The starting design is a 94-residue helical minibinder set against guanyl-specific ribonuclease Th1, a fungal enzyme that cuts RNA.

Target: DTATCGKVFYSASAVSAASNAACNYVRAGSTAGGSTYPHVYNNYEGFRFKGLSKPFYEFPILSSGKTYTGGSPGADRVVINGQCSIAGIITHTGASGNAFVACGGT

Starting binder: MLSKEEKKKLFEELVEYSKKLGEAYKNKKEEEGKEYEKKIKEILKKFEGSPFKKPVKRIIKFLKEGGTFRDLPAVFEQFKLEKEFEKLLKKLDQ

Structure prediction before any mutation:
Amino acid sequence: DTATCGKVFYSASAVSAASNAACNYVRAGSTAGGSTYPHVYNNYEGFRFKGLSKPFYEFPILSSGKTYTGGSPGADRVVINGQCSIAGIITHTGASGNAFVACGGT
Amino acid sequence: MLSKEEKKKLFEELVEYSKKLGEAYKNKKEEEGKEYEKKIKEILKKFEGSPFKKPVKRIIKFLKEGGTFRDLPAVFEQFKLEKEFEKLLKKLDQ
């Protein structure tokens, strides 16, 4: 799975790396650095995460290609569920305030 | 600056408004949700002017890092913020 968030393209390996990091933090009950990521994502925007059950978690995916370990999260997020399946890729780019829209190709 | 009782009341309102905000957005009542966002922002400002601000620091950080108000109830649950606040109130009683 790939994603395009605004003008930023994410390869399948970038998406997988971010989701795996998120999964490790979720299973450890911890967050990256002093951040609040990952944390539960309630999906009030109503994205279709077909076939996947709650809870969902959001975690930054960085345009640099590096795995997020704290600091500024950027605009883009990978969403996983409690079984560490990738539910989607969402972004603040093109949305108002702290809202999200789905990234392209997702 | 804020008394213990004022902090307790404001924190209880913060929890209540966070729950109502979550329900409003779950039910697609966008304007109602935005009203609760305003109330939450006002409460957070009152805590920032207080030496007893630890329970709200995580909420402020969450929002500053691009977190959505829509997920605020989940932040309360995931980080056990109600329990943390109760512990701080007990320390002030000692």
């Amino acid at each position: 799975d790939t994603a395009t968030c605004g003008k930023v393209f994410y390869s399948a390996s970038a998406v997988s790396a971010a989701s795996n990091a998120a999964c490790n933090y979720v299973r450890a009950g911890s967050t990256a650095g002093g951040s609040t990521y990952p944390h539960v994502y309630n999906n009030y925007e109503g994205f279709r995460f077909k076939g996947l059950s709650k809870p969902f978690y959001e975690f930054p995916i960085l345009s640099s290609g590096k795995t997020y370990t704290g600091g500024s999260p950027g605009a883009d997020r990978v969403v996983i569920n409690g079984q560490c399946s990738i539910a989607g890729i969402i972004t603040h780019t093109g949305a108002s305030g702290n809202a999200f829209v789905a990234c392209g190709g997702t | 600056m804020l008394s213990k009782e004022e902090k307790k009341k404001l924190f209880e309102e913060l929890v209540e408004y966070s729950k109502k905000l979550g329900e409003a957005y779950k039910n697609k009542k966008e304007e109602e949700g935005k009203e609760y966002e305003k109330k939450i922002k006002e409460i957070l400002k009152k805590f920032e002017g207080s030496p007893f601000k630890k329970p709200v620091k995580r909420i402020i950080k969450f929002l500053k890092e691009g977190g959505t108000f829509r997920d605020l109830p989940a932040v309360f649950e995931q980080f056990k913020l109600e329990k943390e606040f109760e512990k701080l109130l007990k320390k002030l009683d000692q």

The binder sits mostly on target loops. Its third and fourth helices cover the stretch from target T31 to V40, the loop joining them reaches target Y41, N42, E45, H92 and N98, and binder K26 and K28 meet target Y44. All structures and binding outcomes here are computed, not measured. Each mutant is built on the best design so far, the incumbent, and compared with it.

Problem: Which way does predicted affinity shift with K to F at position 7, K to W at position 61 and T to H at position 68?

Solution: Downward; affinity likely drops. In the incumbent, K7 has no lasting target contact, K61 in helix 3 rests on target G34 and S35, and loop residue T68 lies against target N98. The mutant has no reliable pose, so none of these bulkier side chains can be singled out.

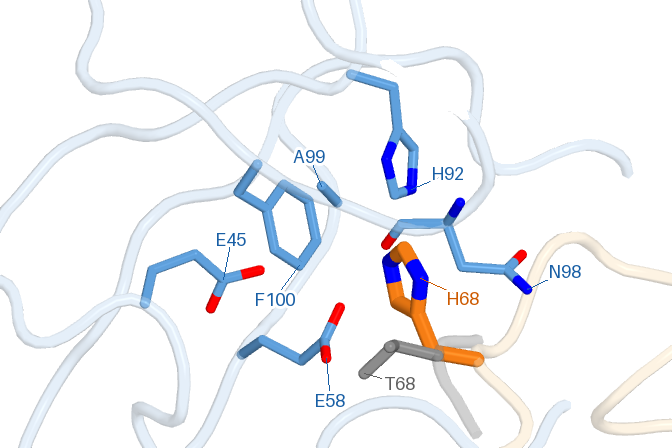
T to H at position 68 near target E45, H92, N98 and F100, with the old side chain gray, the new one orange and target residues blue. These views use one predicted model apiece and draw its polar contacts as dashes; the text goes by what most predictions agree on, which may be fewer bonds.

Problem: Do G to A at position 22, R to K at position 70 and F to W at position 79 improve binding?

Solution: No, predicted binding is worse. Binder G22 only grazes target Y44, R70 lies on that ring and forms a salt bridge with target E45, and F79 covers target T31 and T36. The changes are chemically conservative, but the mutant's placement is too uncertain to show which one matters.

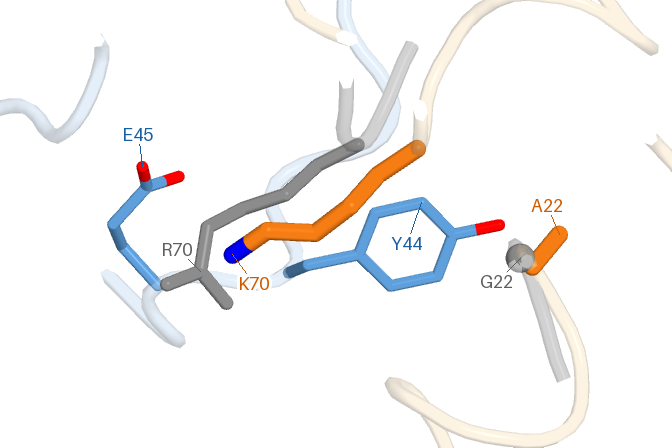
R to K at position 70 and G to A at position 22, with target Y44 and E45.

Problem: Consider F to W at position 62. Does it raise, lower or preserve binding?

Solution: It lowers predicted binding. F62, in helix 3, packs against target T36 and H39. Tryptophan offers a larger ring and a hydrogen bond donor, but no dependable pose emerges to explain the loss.

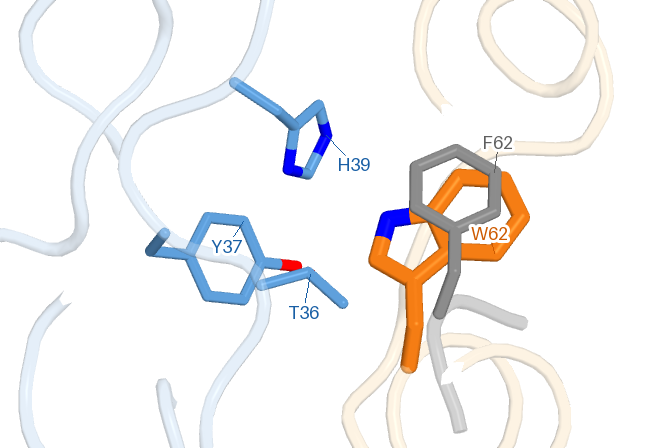
F to W at position 62, with target T36, Y37 and H39.

Problem: Do K to R at position 26, R to Y at position 70 and D to Q at position 71 make the binder stickier?

Solution: No, it is predicted to be far less sticky. Binder K26 and R70 both lean on target Y44, while D71 sits against target Y41 and hydrogen bonds to the backbone and side chain of target N42. Losing the salt bridge from R70 or the short reach of D71 could hurt, but the uncertain pose settles nothing.

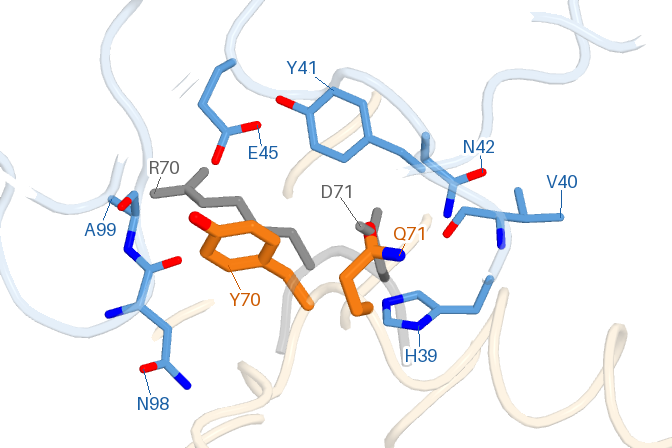
D to Q at position 71 and R to Y at position 70, laid onto the incumbent's pose near target Y41, N42 and E45.

Problem: Do G to A at position 22, K to E at position 61 and A to N at position 74 leave binding better or worse?

Solution: Worse, by prediction. The mutant reverses the charge beside target G34 and S35, and puts a polar amide where A74, in helix 4, meets the hydrophobic target V40. Either might be costly, as might the methyl at position 22; there is no trustworthy pose to decide.

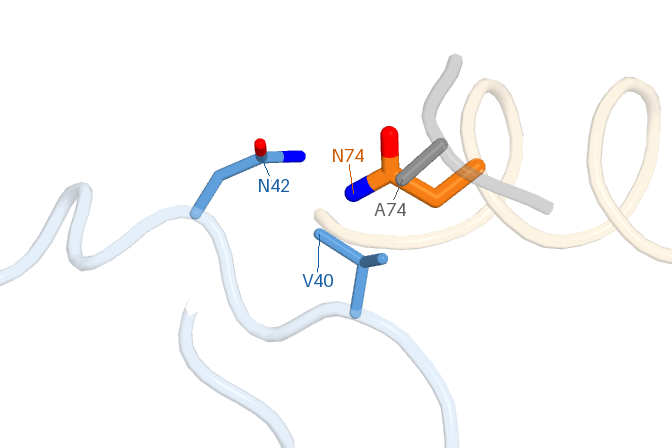
A to N at position 74, with target V40 and N42.

Problem: In which direction does G to L at position 67 move affinity?

Solution: Downward; affinity likely falls. Binder G67 hydrogen bonds through its backbone to target N98. Glycine allows turns that leucine resists, so the loop may need that freedom, though the mutant cannot be placed reliably. The starting design remains the incumbent.

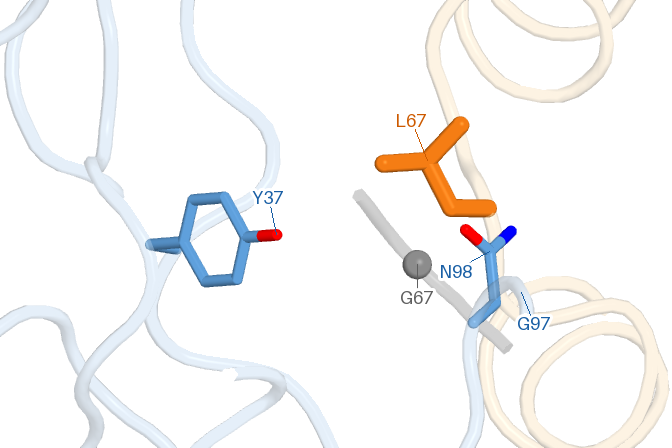
G to L at position 67, laid onto the incumbent's pose near target Y37, G97 and N98.

Problem: Do F to W at position 62, T to H at position 68 and R to Q at position 70 improve binding?

Solution: Yes, predicted binding improves, and all three changes carry forward. W62 keeps the packing on target T36 and H39, and now both touches and hydrogen bonds to target Y37. H68 leaves target N98 to nestle against target Y41 and F100, hydrogen bonding to target E45. Q70 stays on target Y44 but gives up the salt bridge, and binder R58 settles onto target G34 and S35.

Histidine may be taking over from arginine as the partner of target E45. The credit belongs to the combination, since W62 alone fares worse and H68 also appears in a losing mutant.

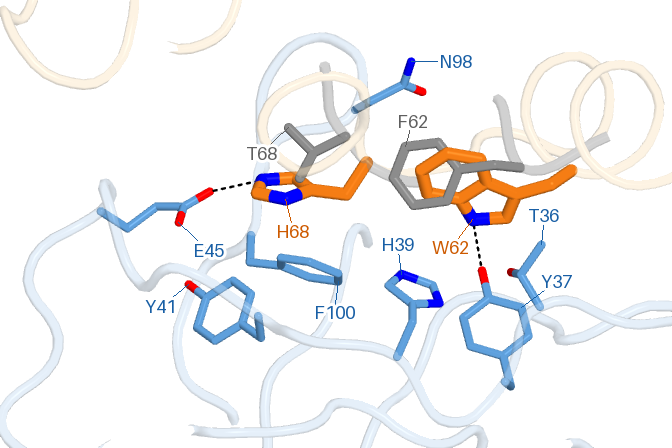
T to H at position 68 and F to W at position 62, with target T36, Y37, H39, Y41, E45 and F100.

Problem: Consider K to W at position 61. Does binding rise, fall or hold?

Solution: It is predicted to rise, and this mutant becomes the incumbent. K61 now only brushes target G71, whereas W61 spreads across target S35, Y37 and P73. Binder R58 gains a hydrogen bond to the backbone of target S35, and binder E65 gains one to target S72. A broad, rigid ring plausibly suits this tyrosine and proline surface better than a flexible lysine. The same change is part of the first, losing mutant, so its surroundings seem to matter.

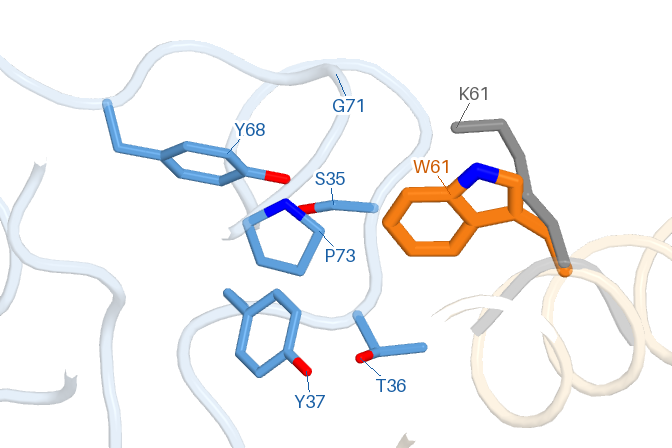
K to W at position 61, with target S35, Y37, G71 and P73.

Problem: Does W to F at position 62 make the binder stickier?

Solution: No, the prediction is much less sticky, with no settled pose. W62 packs against target T36, Y37 and H39 and hydrogen bonds to the first two. Phenylalanine is smaller and lacks the ring NH. This reversal isolates tryptophan's value here, although it is a liability in the starting design. It probably depends on the neighboring changes.

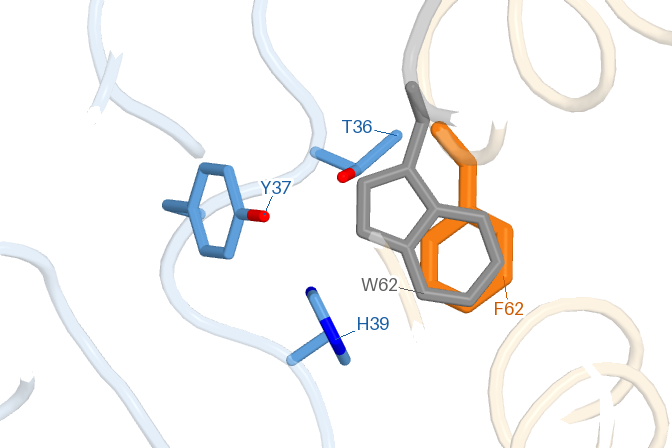
W to F at position 62, with target T36, Y37 and H39.

Problem: Does P to A at position 73 leave the binder better or worse off than the incumbent?

Solution: Better, in predicted binding, and A73 is kept. Neither residue holds a steady target contact, but binder Q78, further along helix 4, regains a hydrogen bond to the backbone of target V40. Alanine favors helices and may let this one seat more comfortably, an indirect effect the contacts cannot confirm.

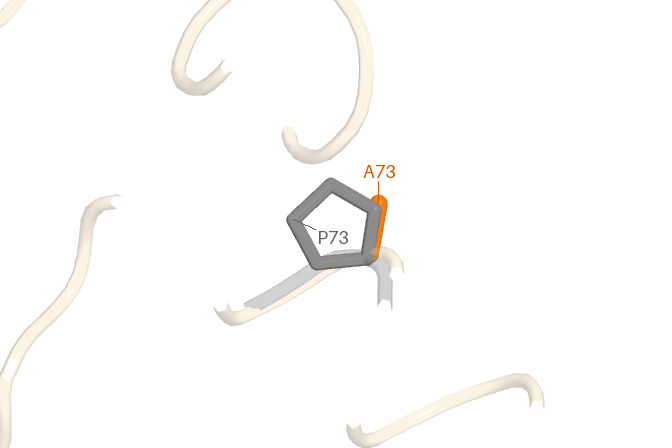
P to A at position 73, with no target residue close enough to draw.

Problem: Which way does V to Q at position 75 shift affinity?

Solution: Downward; affinity likely drops sharply. V75, in helix 4, rests on target H39. Q75 keeps that contact and reaches target T36, while binder R58 slips off target G34. Glutamine forms no hydrogen bond with the target, so it may be burying a polar group where a compact hydrophobic one fits better.

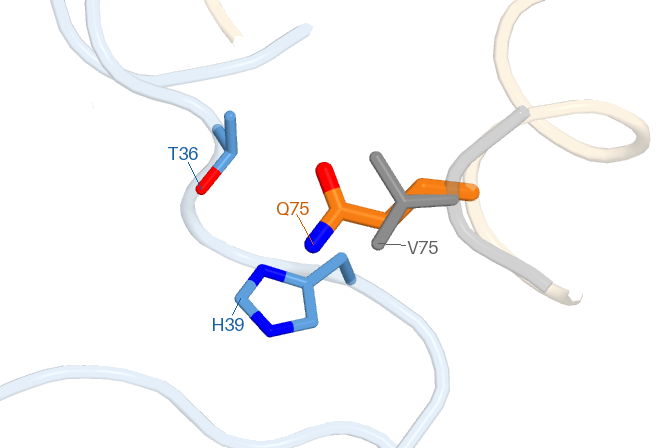
V to Q at position 75, with target T36 and H39.

Problem: Do W to N at position 62, E to D at position 65 and H to F at position 68 improve binding?

Solution: No, predicted binding is far worse, and the pose is unresolved. Asparagine removes the large ring from target T36, Y37 and H39. Aspartate shortens the reach toward target S72 and P73, and phenylalanine cannot hydrogen bond to target E45. Losing W62 is already costly on its own, so the other changes cannot be judged separately.

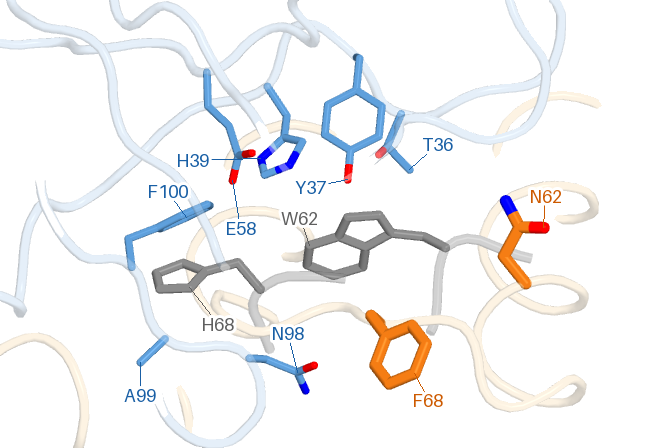
H to F at position 68 and W to N at position 62, laid onto the incumbent's pose near target T36, Y37, H39 and F100.

Problem: Consider G to F at position 67, F to L at position 69 and Q to H at position 78. Do they raise, lower or preserve binding?

Solution: They greatly lower predicted binding. In the incumbent, G67 hydrogen bonds to target N98 and F69 just skims it. Q78 lies on target H39 and hydrogen bonds to the backbone of target P38 and V40. No reliable pose divides the blame, though bulk at position 67 again accompanies a loss.

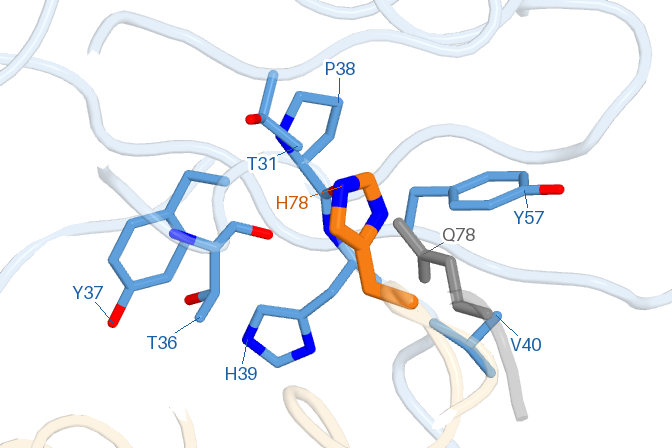
Q to H at position 78, laid onto the incumbent's pose near target P38, H39 and V40.

Problem: Does G to A at position 66 make the binder stickier?

Solution: No, it is expected to be far less sticky. Binder G66 lightly touches target H92 and N98, and A66 actually gains a backbone hydrogen bond to target H92. The contacts therefore do not explain the drop. The turn out of helix 3 may need a backbone shape that strains even alanine.

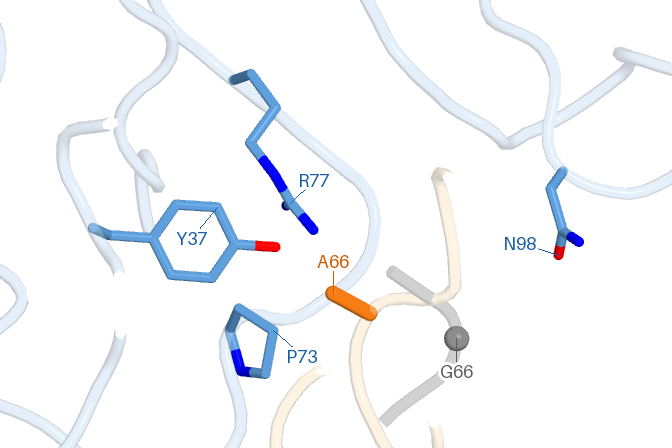
G to A at position 66, with target Y37, P73, R77 and N98.

Problem: Does K to T at position 26 leave binding better or worse?

Solution: Worse, in the prediction. K26, in helix 1, lies against target Y44, which the shorter threonine scarcely reaches. Binder K28 also loses its hydrogen bond to that tyrosine's backbone. Binder Q70 picks up a bond to target N98, apparently too little to replace lysine's long chain against the ring.

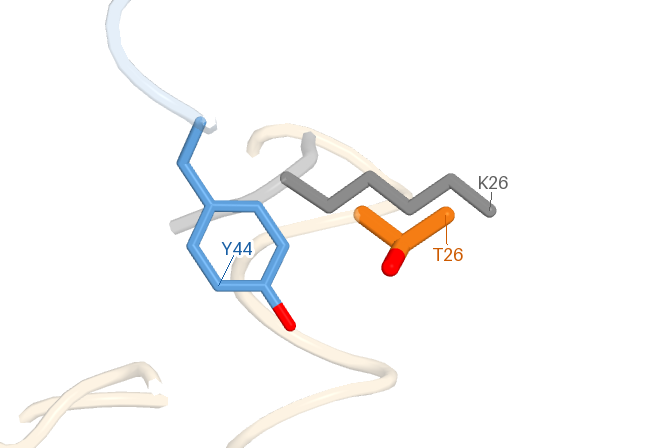
K to T at position 26, with target Y44.

Problem: In which direction does Q to V at position 78 move affinity?

Solution: Downward; affinity likely falls steeply. Valine still touches target H39 but cannot hydrogen bond to the backbone of target P38 and V40. The rest of the interface shifts too. Binder R58 loses its bonds to target T31 and S35, W61 trades target S35 for G71 and S72, and G66 bonds to target H92. Glutamine's amide seems to hold the binder in register.

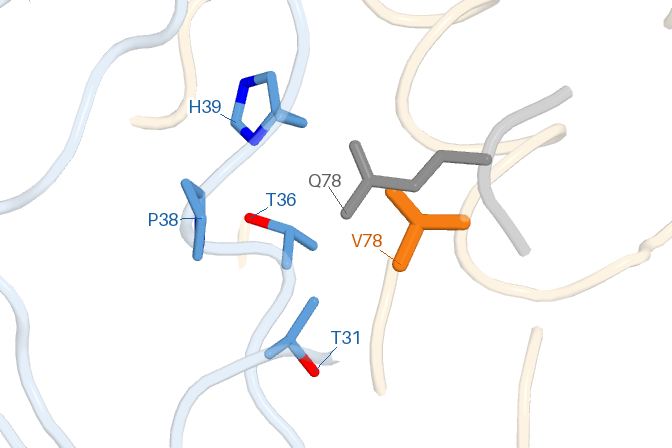
Q to V at position 78, with the incumbent laid onto the mutant's pose near target T31, T36, P38 and H39.

The best design overall carries W61, W62, H68, Q70 and A73. It has a confidently modelled interface and is predicted to bind far better than the start.

Final binder: MLSKEEKKKLFEELVEYSKKLGEAYKNKKEEEGKEYEKKIKEILKKFEGSPFKKPVKRIIWWLKEGGHFQDLAAVFEQFKLEKEFEKLLKKLDQ

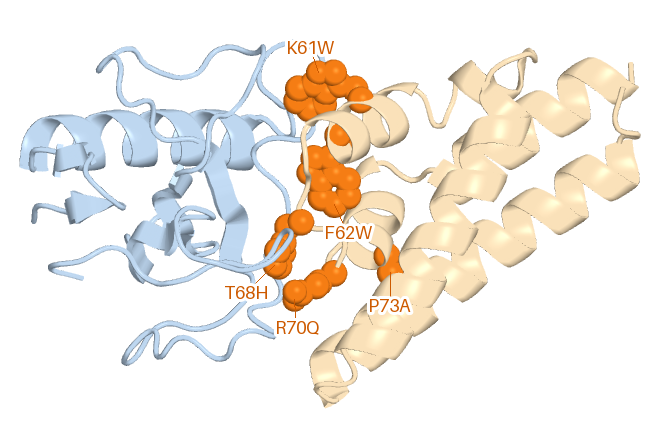
The final complex, with the target pale blue, the binder pale orange and side chains that differ from the start as orange spheres.

The predictions favor large aromatic side chains over the target's S35 to H39 loop: W61 against target Y37 and P73, and W62 both packing and hydrogen bonding. W62 helps in a design that also has H68, beside target Y41, E45 and F100, and Q70, on target Y44. Polar anchors matter as well, most clearly Q78 on the backbone of target P38 and V40. Binder R58, E65 and D71 add hydrogen bonds, though none is tested alone.

Elsewhere, the predictions prefer a long side chain at binder position 26, a compact hydrophobic one at 75, alanine over proline at 73, and glycine at 66 and 67. They argue against adding side chains to that glycine turn, replacing V75 with a longer polar residue, or giving up the hydrogen bonding groups of W62 and Q78.